Edits to a minibinder against an ArnR1-like winged helix-turn-helix protein

The target was an ArnR1-like winged helix-turn-helix domain-containing protein from Nitrososphaerota.

Target sequence: MPSSNTQENDESVSTPFLKHQYRTSFGITWDILRACMEAGIDGISVFKISQKANLSHSVVVDNCRRLTNVGIIKTNRIKKKYIFTITEKGIKFFYELEKFHDTIKEINIRY

Starting binder: MTLEEIEKAIEKEDDSPEVIAKIADELIKYYKEKGIEIDVIDKLFDFDDDPYAVFRYLLEKLKQ

The predicted pose of the binder on its target:
């Protein structure tokens, strides 16, 4: 079942893990966590994640709730905005995802 | 959602992230139909501290 992002127009600068009409839960998690890693300790809003990951705002919120529940990110309310920061557990998890992503990308490039 | 439903939702100012995300997604559907770049709209949300202020601005522009 697709993870709700119906758009596949994000392929020119970086190749998504799956370039077709569907993005897996793995690919969504990877894109969200990459955005969080790039933001660093300042954190990142729903709107910025949505822009960077090419995901609807609802998909971002749903996934960030799940990632918060397992301790991979932390949700902060600053003034009237929700800001997400990656945790130490999340950084370790992202490192494993990045290693896996690189392995899959290497396989696709050779063919 | 219709614009009237969006306007009523904006007036409630529900603070849950789910409602805020839903309103944003619904407004953006109208802007996409007009060919306006979504990244510009999302930058407005990052600039303003209050997402509902941005929602009101975006709704007003759609009604013009």
């Amino acid at each position: 079942m697709p993870s709700s992002n119906t758009q596949e127009n994000d392929e020119s600068v970086s190749t998504p893990f799956l370039k077709h009409q569907y993005r897996t839960s793995f690919g969504i998690t990877w894109d969200i966590l990459r955005a969080c890693m790039e933001a660093g300790i300042d954190g990142i809003s729903v709107f910025k994640i949505s822009q960077k990951a090419n995901l609807s705002h609802s998909v971002v919120v749903d996934n960030c709730r799940r990632l918060t529940n397992v301790g991979i990110i932390k949700t902060n309310r600053i003034k009237k905005k929700y800001i997400f920061t990656i945790t130490e557990k999340g950084i370790k998890f992202f490192y494993e995802l990045e290693k896996f992503h690189d392995t899959i990308k290497e396989i696709n490039i050779r063919y | 959602m219709t614009l009237e439903e969006i306007e009523k939702a904006i007036e409630k100012e529900d603070d849950s992230p789910e409602v805020i995300a839903k309103i944003a997604d619904e407004l953006i559907k109208y802007y996409k139909e007009k060919g306006i770049e979504i990244d510009v709209i999302d930058k407005l949300f990052d600039f303003d501290d209050d997402p509902y202020a941005v929602f009101r601005y975006l709704l007003e522009k759609l009604k013009q």

Every structure and binding effect described here was computed rather than measured.

Candidate 1. Glycine in place of Asp39 and serine in place of Asp42, both in the binder's third helix, put predicted binding below that of the incumbent, the best design so far. Asp39 had rested against target Gln51, and Asp42 had hydrogen-bonded to target His57. Glycine made no lasting contact, serine only grazed target Phe47 and Gln51, and binder Asp48 lost its backbone hydrogen bond to target Lys81. The shorter residues probably lacked reach.

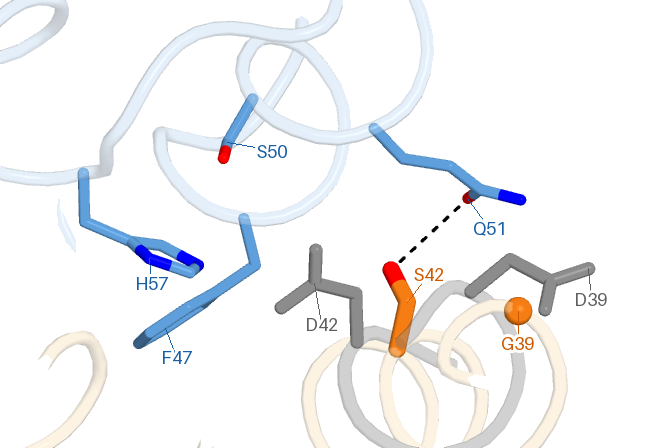
Gly39 and Ser42 near target Phe47, Gln51 and His57, with old side chains gray, new ones orange and target residues blue. The close-ups each come from a single predicted structure, whose polar contacts are dashed; the text follows the consensus of the predictions, so the two can differ.

Candidate 2. With glutamine in place of Glu18 and methionine in place of Ile28, both in the second helix, predicted affinity stayed about level, and the incumbent remained. Glutamine still lay against target Val61 but, being neutral, lost the salt bridge to target Arg65. Methionine packed against target His57, which isoleucine had only brushed. Either both changes mattered little or they offset each other.

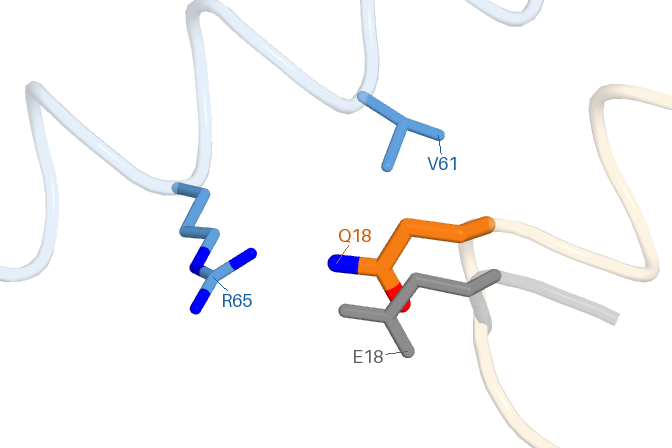
Glutamine in place of Glu18, with target Val61 and Arg65.

Candidate 3. Given valine in place of Ala21 and lysine in place of Tyr30, the binder's modelled hold loosened greatly, and no reliable complex emerged. Ala21, in the second helix, had nestled against target His57 and Val61, whereas Tyr30 had no stable target contact. A branched side chain may have crowded that spot, though losing the tyrosine could also have disturbed the binder's fold.

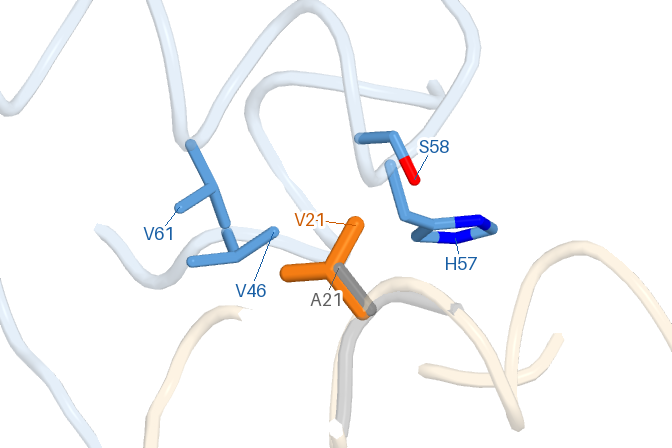
Valine in place of Ala21, overlaid on the earlier pose beside target His57 and Val61.

Candidate 4. Valine in place of Ala21, now with serine in place of Asp42, placed the design far below the incumbent in predicted binding. Its position on the target was uncertain. Ser42 had been compatible with a defined complex in candidate 1, so suspicion fell on Val21, although neither edit was tested alone.

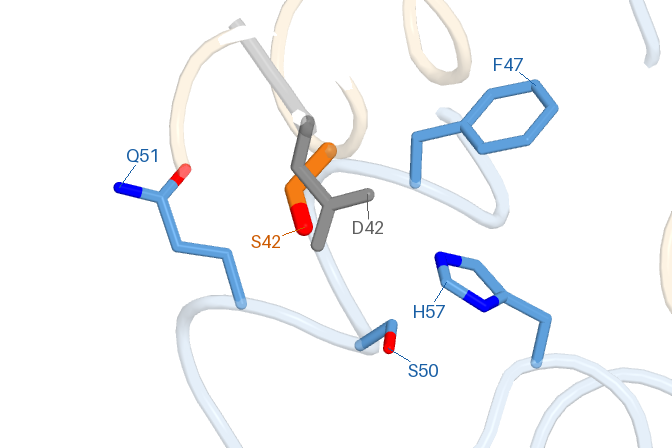
Serine in place of Asp42, overlaid on the earlier pose near target Phe47, Gln51 and His57.

Candidate 5. With leucine in place of Phe45, in the third helix, predicted affinity rose, and this design became the incumbent. Leucine packed against target Phe47, as phenylalanine had. In addition, binder Ile20 now met the same ring, and binder Asp39 gained a hydrogen bond to target Gln51. The smaller hydrophobic side chain probably let its neighbors settle closer.

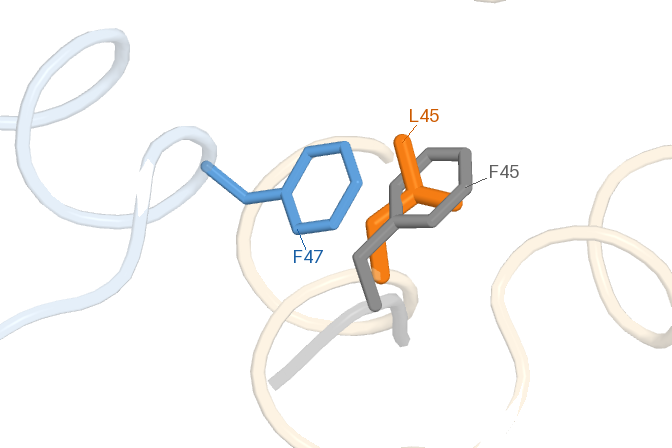
Leucine in place of Phe45, beside target Phe47.

Candidate 6. Given valine in place of Ile38, in the third helix, the binder's expected grip was essentially unchanged, and the incumbent stayed. Neither residue made sustained contact with the target, so trimming one carbon here plausibly had little to affect.

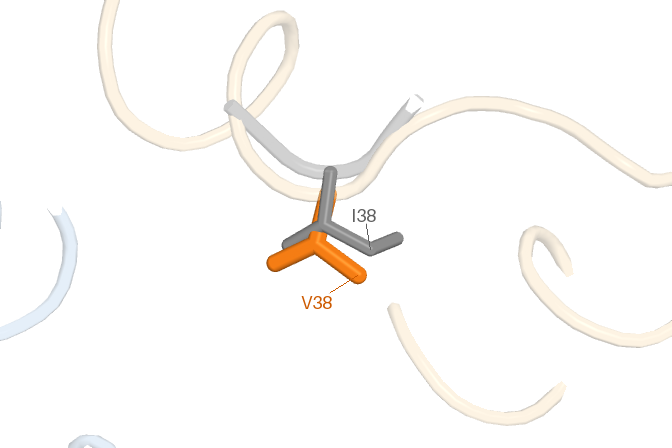
Valine in place of Ile38, with no target residue near enough to draw.

Candidate 7. Serine in place of Asp25 and arginine in place of Asp48 left predicted binding far below the incumbent's, with no dependable pose. Asp25, in the second helix, had touched target Ser56 and hydrogen-bonded to both the backbone and side chains of target His57 and Ser58. A carboxylate can accept several such bonds at once, which serine could hardly match. Arginine, meanwhile, put positive charge in a binder loop near target Lys81.

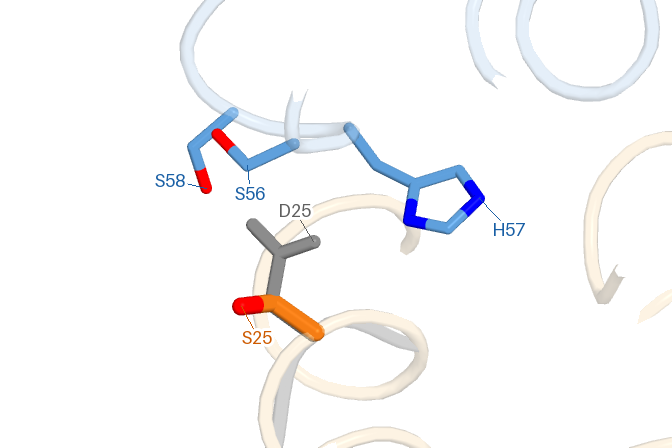
Serine in place of Asp25, overlaid on the earlier pose by target Ser56, His57 and Ser58.

Candidate 8. With methionine in place of Leu45 and glutamine in place of Pro51, in the fourth helix, computed affinity fell steeply. Methionine traded packing against target Phe47 for a backbone hydrogen bond to target Lys81. The new glutamine kept proline's contact with Phe47 and bonded to the backbone of target Lys80. However, binder Asp49 stopped packing against target Lys79, and binder Asp50 lost its packing and salt bridge with Lys80. Proline's rigidity may have held that acidic loop in position.

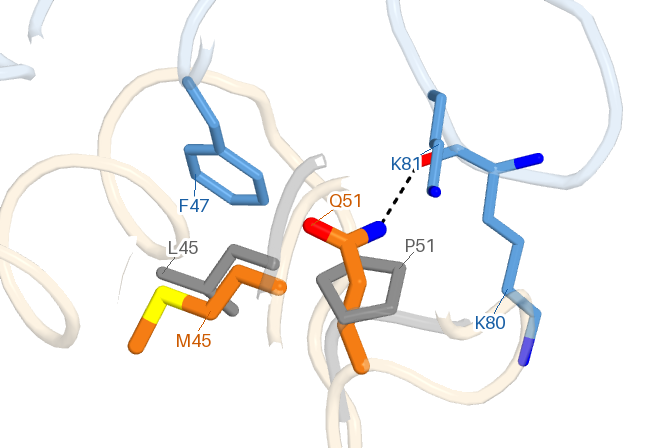
Met45 and Gln51 of the binder, with target Phe47, Lys80 and Lys81.

Candidate 9. Given histidine in place of Asp25 and lysine in place of Asp39, the modelled hold weakened sharply, and the binder could not be placed reliably. A bulky imidazole was unlikely to reproduce aspartate's bonds to target His57 and Ser58. Lysine reversed the charge at a position that had hydrogen-bonded to target Gln51. Either could have been responsible.

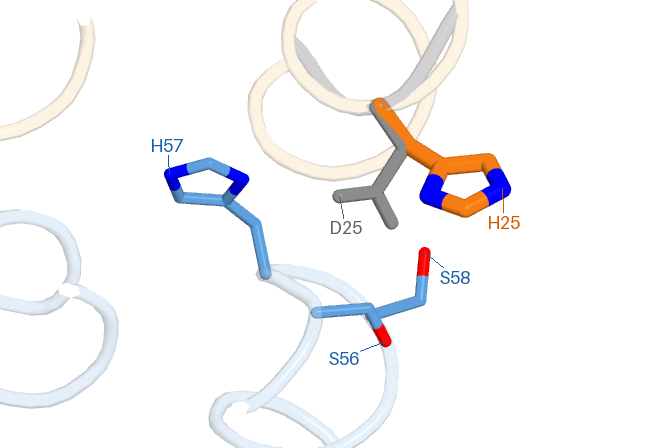
Histidine in place of Asp25, overlaid on the earlier pose by target Ser56, His57 and Ser58.

Candidate 10. Glutamate in place of Asp15 and isoleucine in place of Pro17 lifted predicted binding above the incumbent's, and both were carried forward. Glu15, in a loop, kept the salt bridge to target Arg77 and the backbone bond to target Tyr82, though not the other contacts with Arg77. Ile17, in the second helix, retained proline's packing against target Val61 and Tyr82 and also reached target Phe84. Fuller coverage of this hydrophobic patch was a plausible reason, but the edits were not separated.

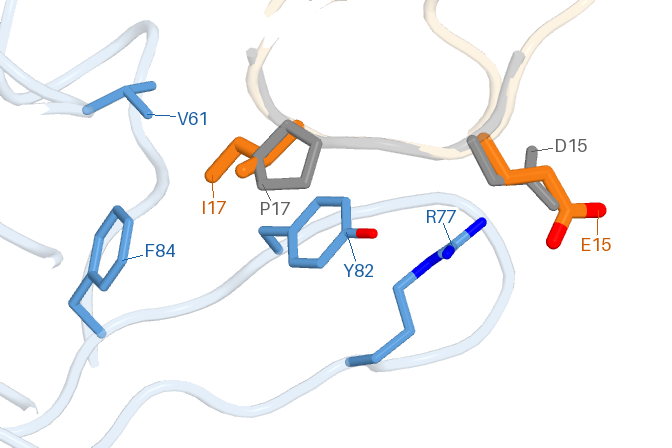
Glu15 and Ile17, with target Val61, Arg77, Tyr82 and Phe84.

Candidate 11. With phenylalanine in place of Ile17 and serine in place of Ala24, predicted affinity dropped a long way, and the pose became uncertain. A rigid ring may have been too large for the space isoleucine filled among target Val61, Tyr82 and Phe84. Serine also added a polar hydroxyl where alanine's methyl had rested on target His57.

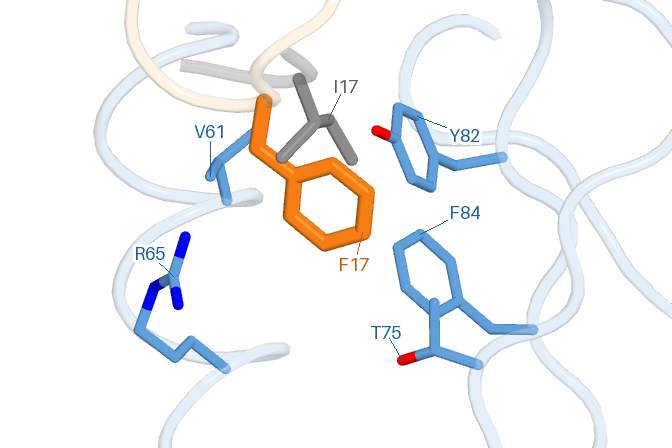
Phenylalanine in place of Ile17, near target Val61, Arg65, Tyr82 and Phe84.

Candidate 12. Given alanine in place of Glu15 and arginine in place of Ile17, the expected grip slackened greatly, leaving no credible arrangement of the two chains. Alanine could not form the salt bridge to target Arg77, and arginine brought a long, charged side chain to the hydrophobic patch. Both probably worked against binding.

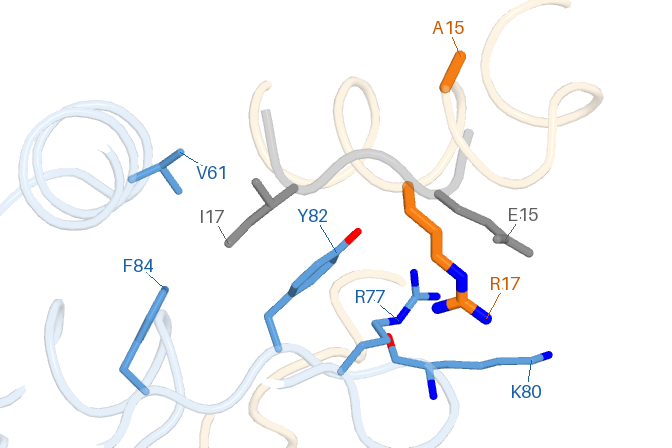
Ala15 and Arg17, overlaid on the earlier pose near target Val61, Arg77, Tyr82 and Phe84.

Candidate 13. Lysine in place of Asp42 and proline in place of Asp46 put the design far behind the incumbent in modelled binding. Asp42 had engaged target Gln51 and His57. Asp46 had hydrogen-bonded to target Ser45, packed against target Lys48 and made a backbone bond to target Lys81. Neither replacement held a contact, the binder shifted, and its Ile20 and Asp39 lost their partners. Proline may have distorted the third helix, while lysine probably suited this basic surface poorly.

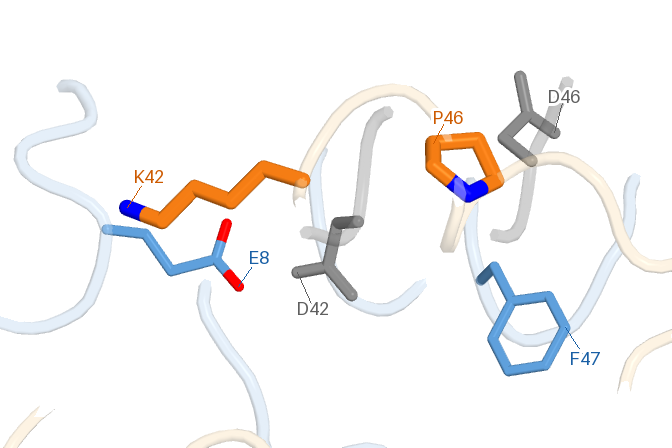
Lys42 and Pro46, with the old binder overlaid on the new pose, and target Glu8 and Phe47.

Candidate 14. With leucine in place of Ala21 and valine in place of Ala24, computed affinity fell heavily, and no convincing complex formed. Both alanines had lain against target His57, with Ala21 also touching target Val61. Together with candidates 3, 4 and 11, this suggested that the second helix approached too closely here to accommodate larger side chains.

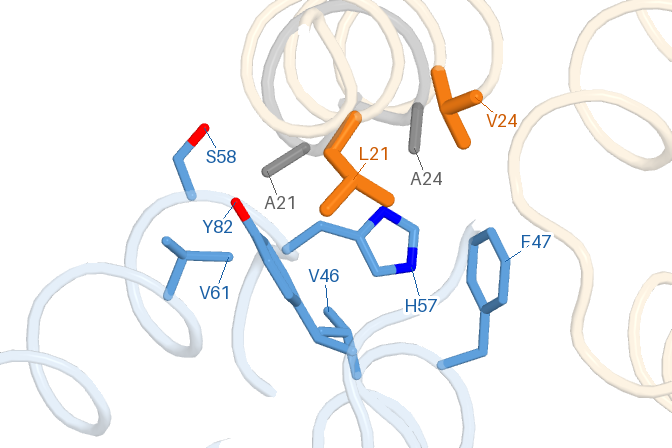
Leu21 and Val24, near target Phe47, His57, Ser58 and Val61.

Candidate 15. Given tyrosine in place of both Ile17 and Asp25, the predicted hold loosened drastically, with no trustworthy pose. One ring, as in candidate 11, may have overfilled the patch around target Phe84. The other replaced the compact carboxylate that had bonded to target His57 and Ser58.

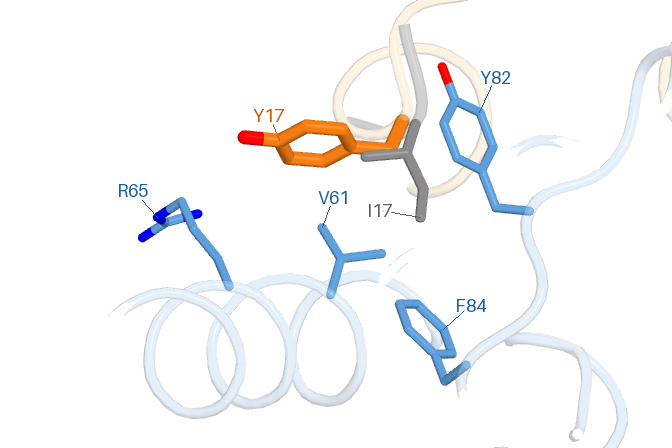
Tyrosine in place of Ile17, overlaid on the earlier pose near target Val61, Tyr82 and Phe84.

Candidate 16. Lysine in place of Glu15 and valine in place of Ile17 set predicted binding below the incumbent's. Lysine made backbone hydrogen bonds to target Arg77 and Tyr82, which need no particular side chain, but lost the salt bridge. Valine kept target Val61 and Tyr82 but fell short of Phe84. The complex survived, perhaps because valine still fitted where larger residues had not.

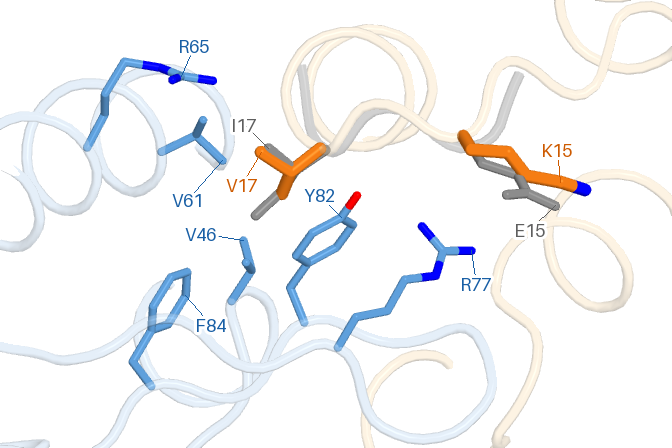
Lys15 and Val17, with target Val61, Arg77, Tyr82 and Phe84.

Candidate 17. With aspartate in place of Ile20 and asparagine in place of Asp25, expected affinity plunged, and the binder had no well-defined placement. Aspartate put a charge where isoleucine had packed against target Phe47. Asparagine kept Asp25's size but lost its charge and swapped an acceptor oxygen for a donor group, probably a poor match for the backbone NH groups of target His57 and Ser58.

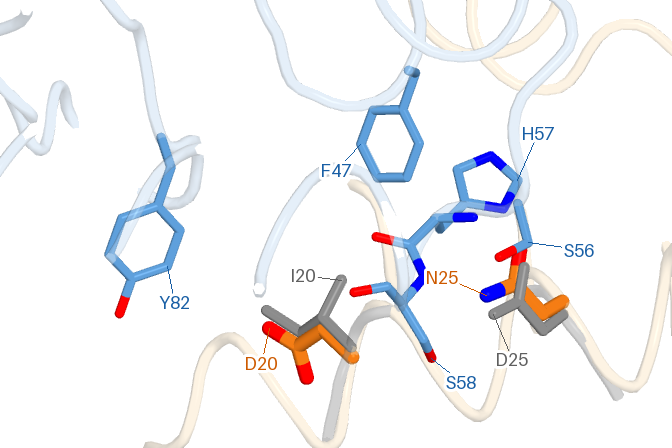
Asp20 and Asn25, overlaid on the earlier pose near target Phe47, His57 and Ser58.

Candidate 18. Given lysine in place of Glu18 and glutamate in place of Asp46, the modelled grip weakened severely, and the pose was unresolved. Position 18 had packed against target Val61 and had tolerated neutral glutamine, but lysine may have been repelled by nearby target Arg65. Glutamate's extra carbon may have spoiled the fit to target Ser45 and Lys48.

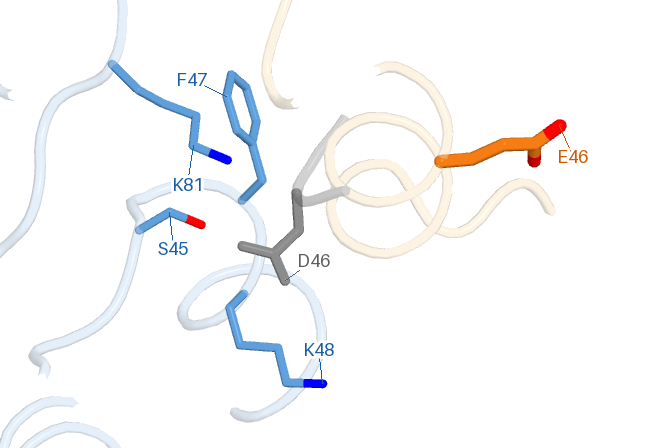
Glutamate in place of Asp46, overlaid on the earlier pose near target Ser45, Lys48 and Lys81.

Candidate 19. Valine in place of Ile28 and asparagine in place of Asp48 raised predicted binding above the incumbent's, and both were kept. Valine, like isoleucine, only skimmed target His57. Asparagine hardly met target Lys81, with which aspartate had made a backbone hydrogen bond. These contacts did not explain the gain.

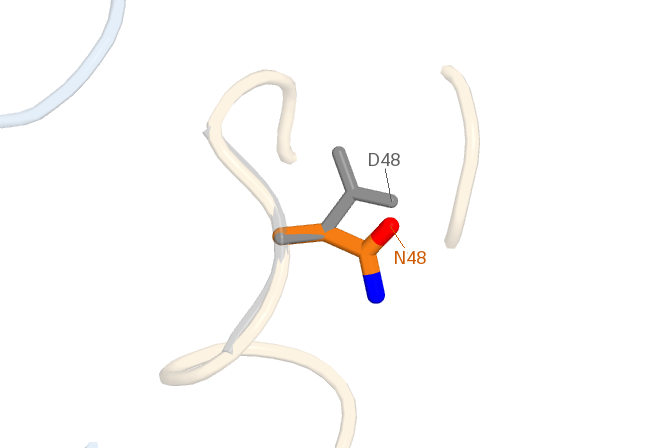
Asparagine in place of Asp48, with no target residue near enough to draw.

Candidate 19 was the best design overall, with a confidently modelled interface and far better predicted binding than the start. It carried Glu15, Ile17, Val28, Leu45 and Asn48.

Final binder: MTLEEIEKAIEKEDESIEVIAKIADELVKYYKEKGIEIDVIDKLLDFNDDPYAVFRYLLEKLKQ

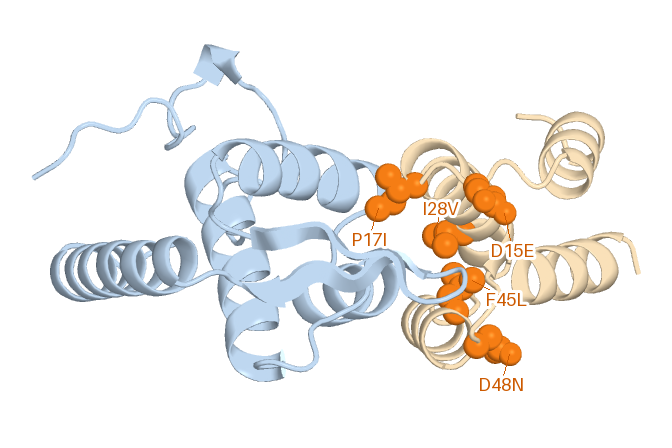
The final complex, with the target pale blue, the binder pale orange and side chains that differ from the start as orange spheres.

For this target, the predictions favored medium-sized aliphatic side chains at two hydrophobic sites: binder Ile17 against target Val46, Val61, Tyr82 and Phe84, and binder Ile20 and Leu45, alongside Pro51, against target Phe47. Near target His57, they favored small alanines at binder positions 21 and 24, with Asp25 bonding to His57 and Ser58. Acidic residues supplied much of the rest: binder Glu15 met target Arg77, Asp39 and Asp42 met Gln51 and His57, Asp46 met Ser45 and Lys48, and Asp49 and Asp50 met Lys79 and Lys80.

The predictions disfavored aromatic or charged residues at binder position 17, larger residues at 21 and 24, every replacement tried for Asp25, proline at 46, and positive charges in place of interface acids. Most of these warnings came from paired edits, so they were inferences about individual positions. Only the preference for leucine over phenylalanine at 45 rested on an improvement from a single edit.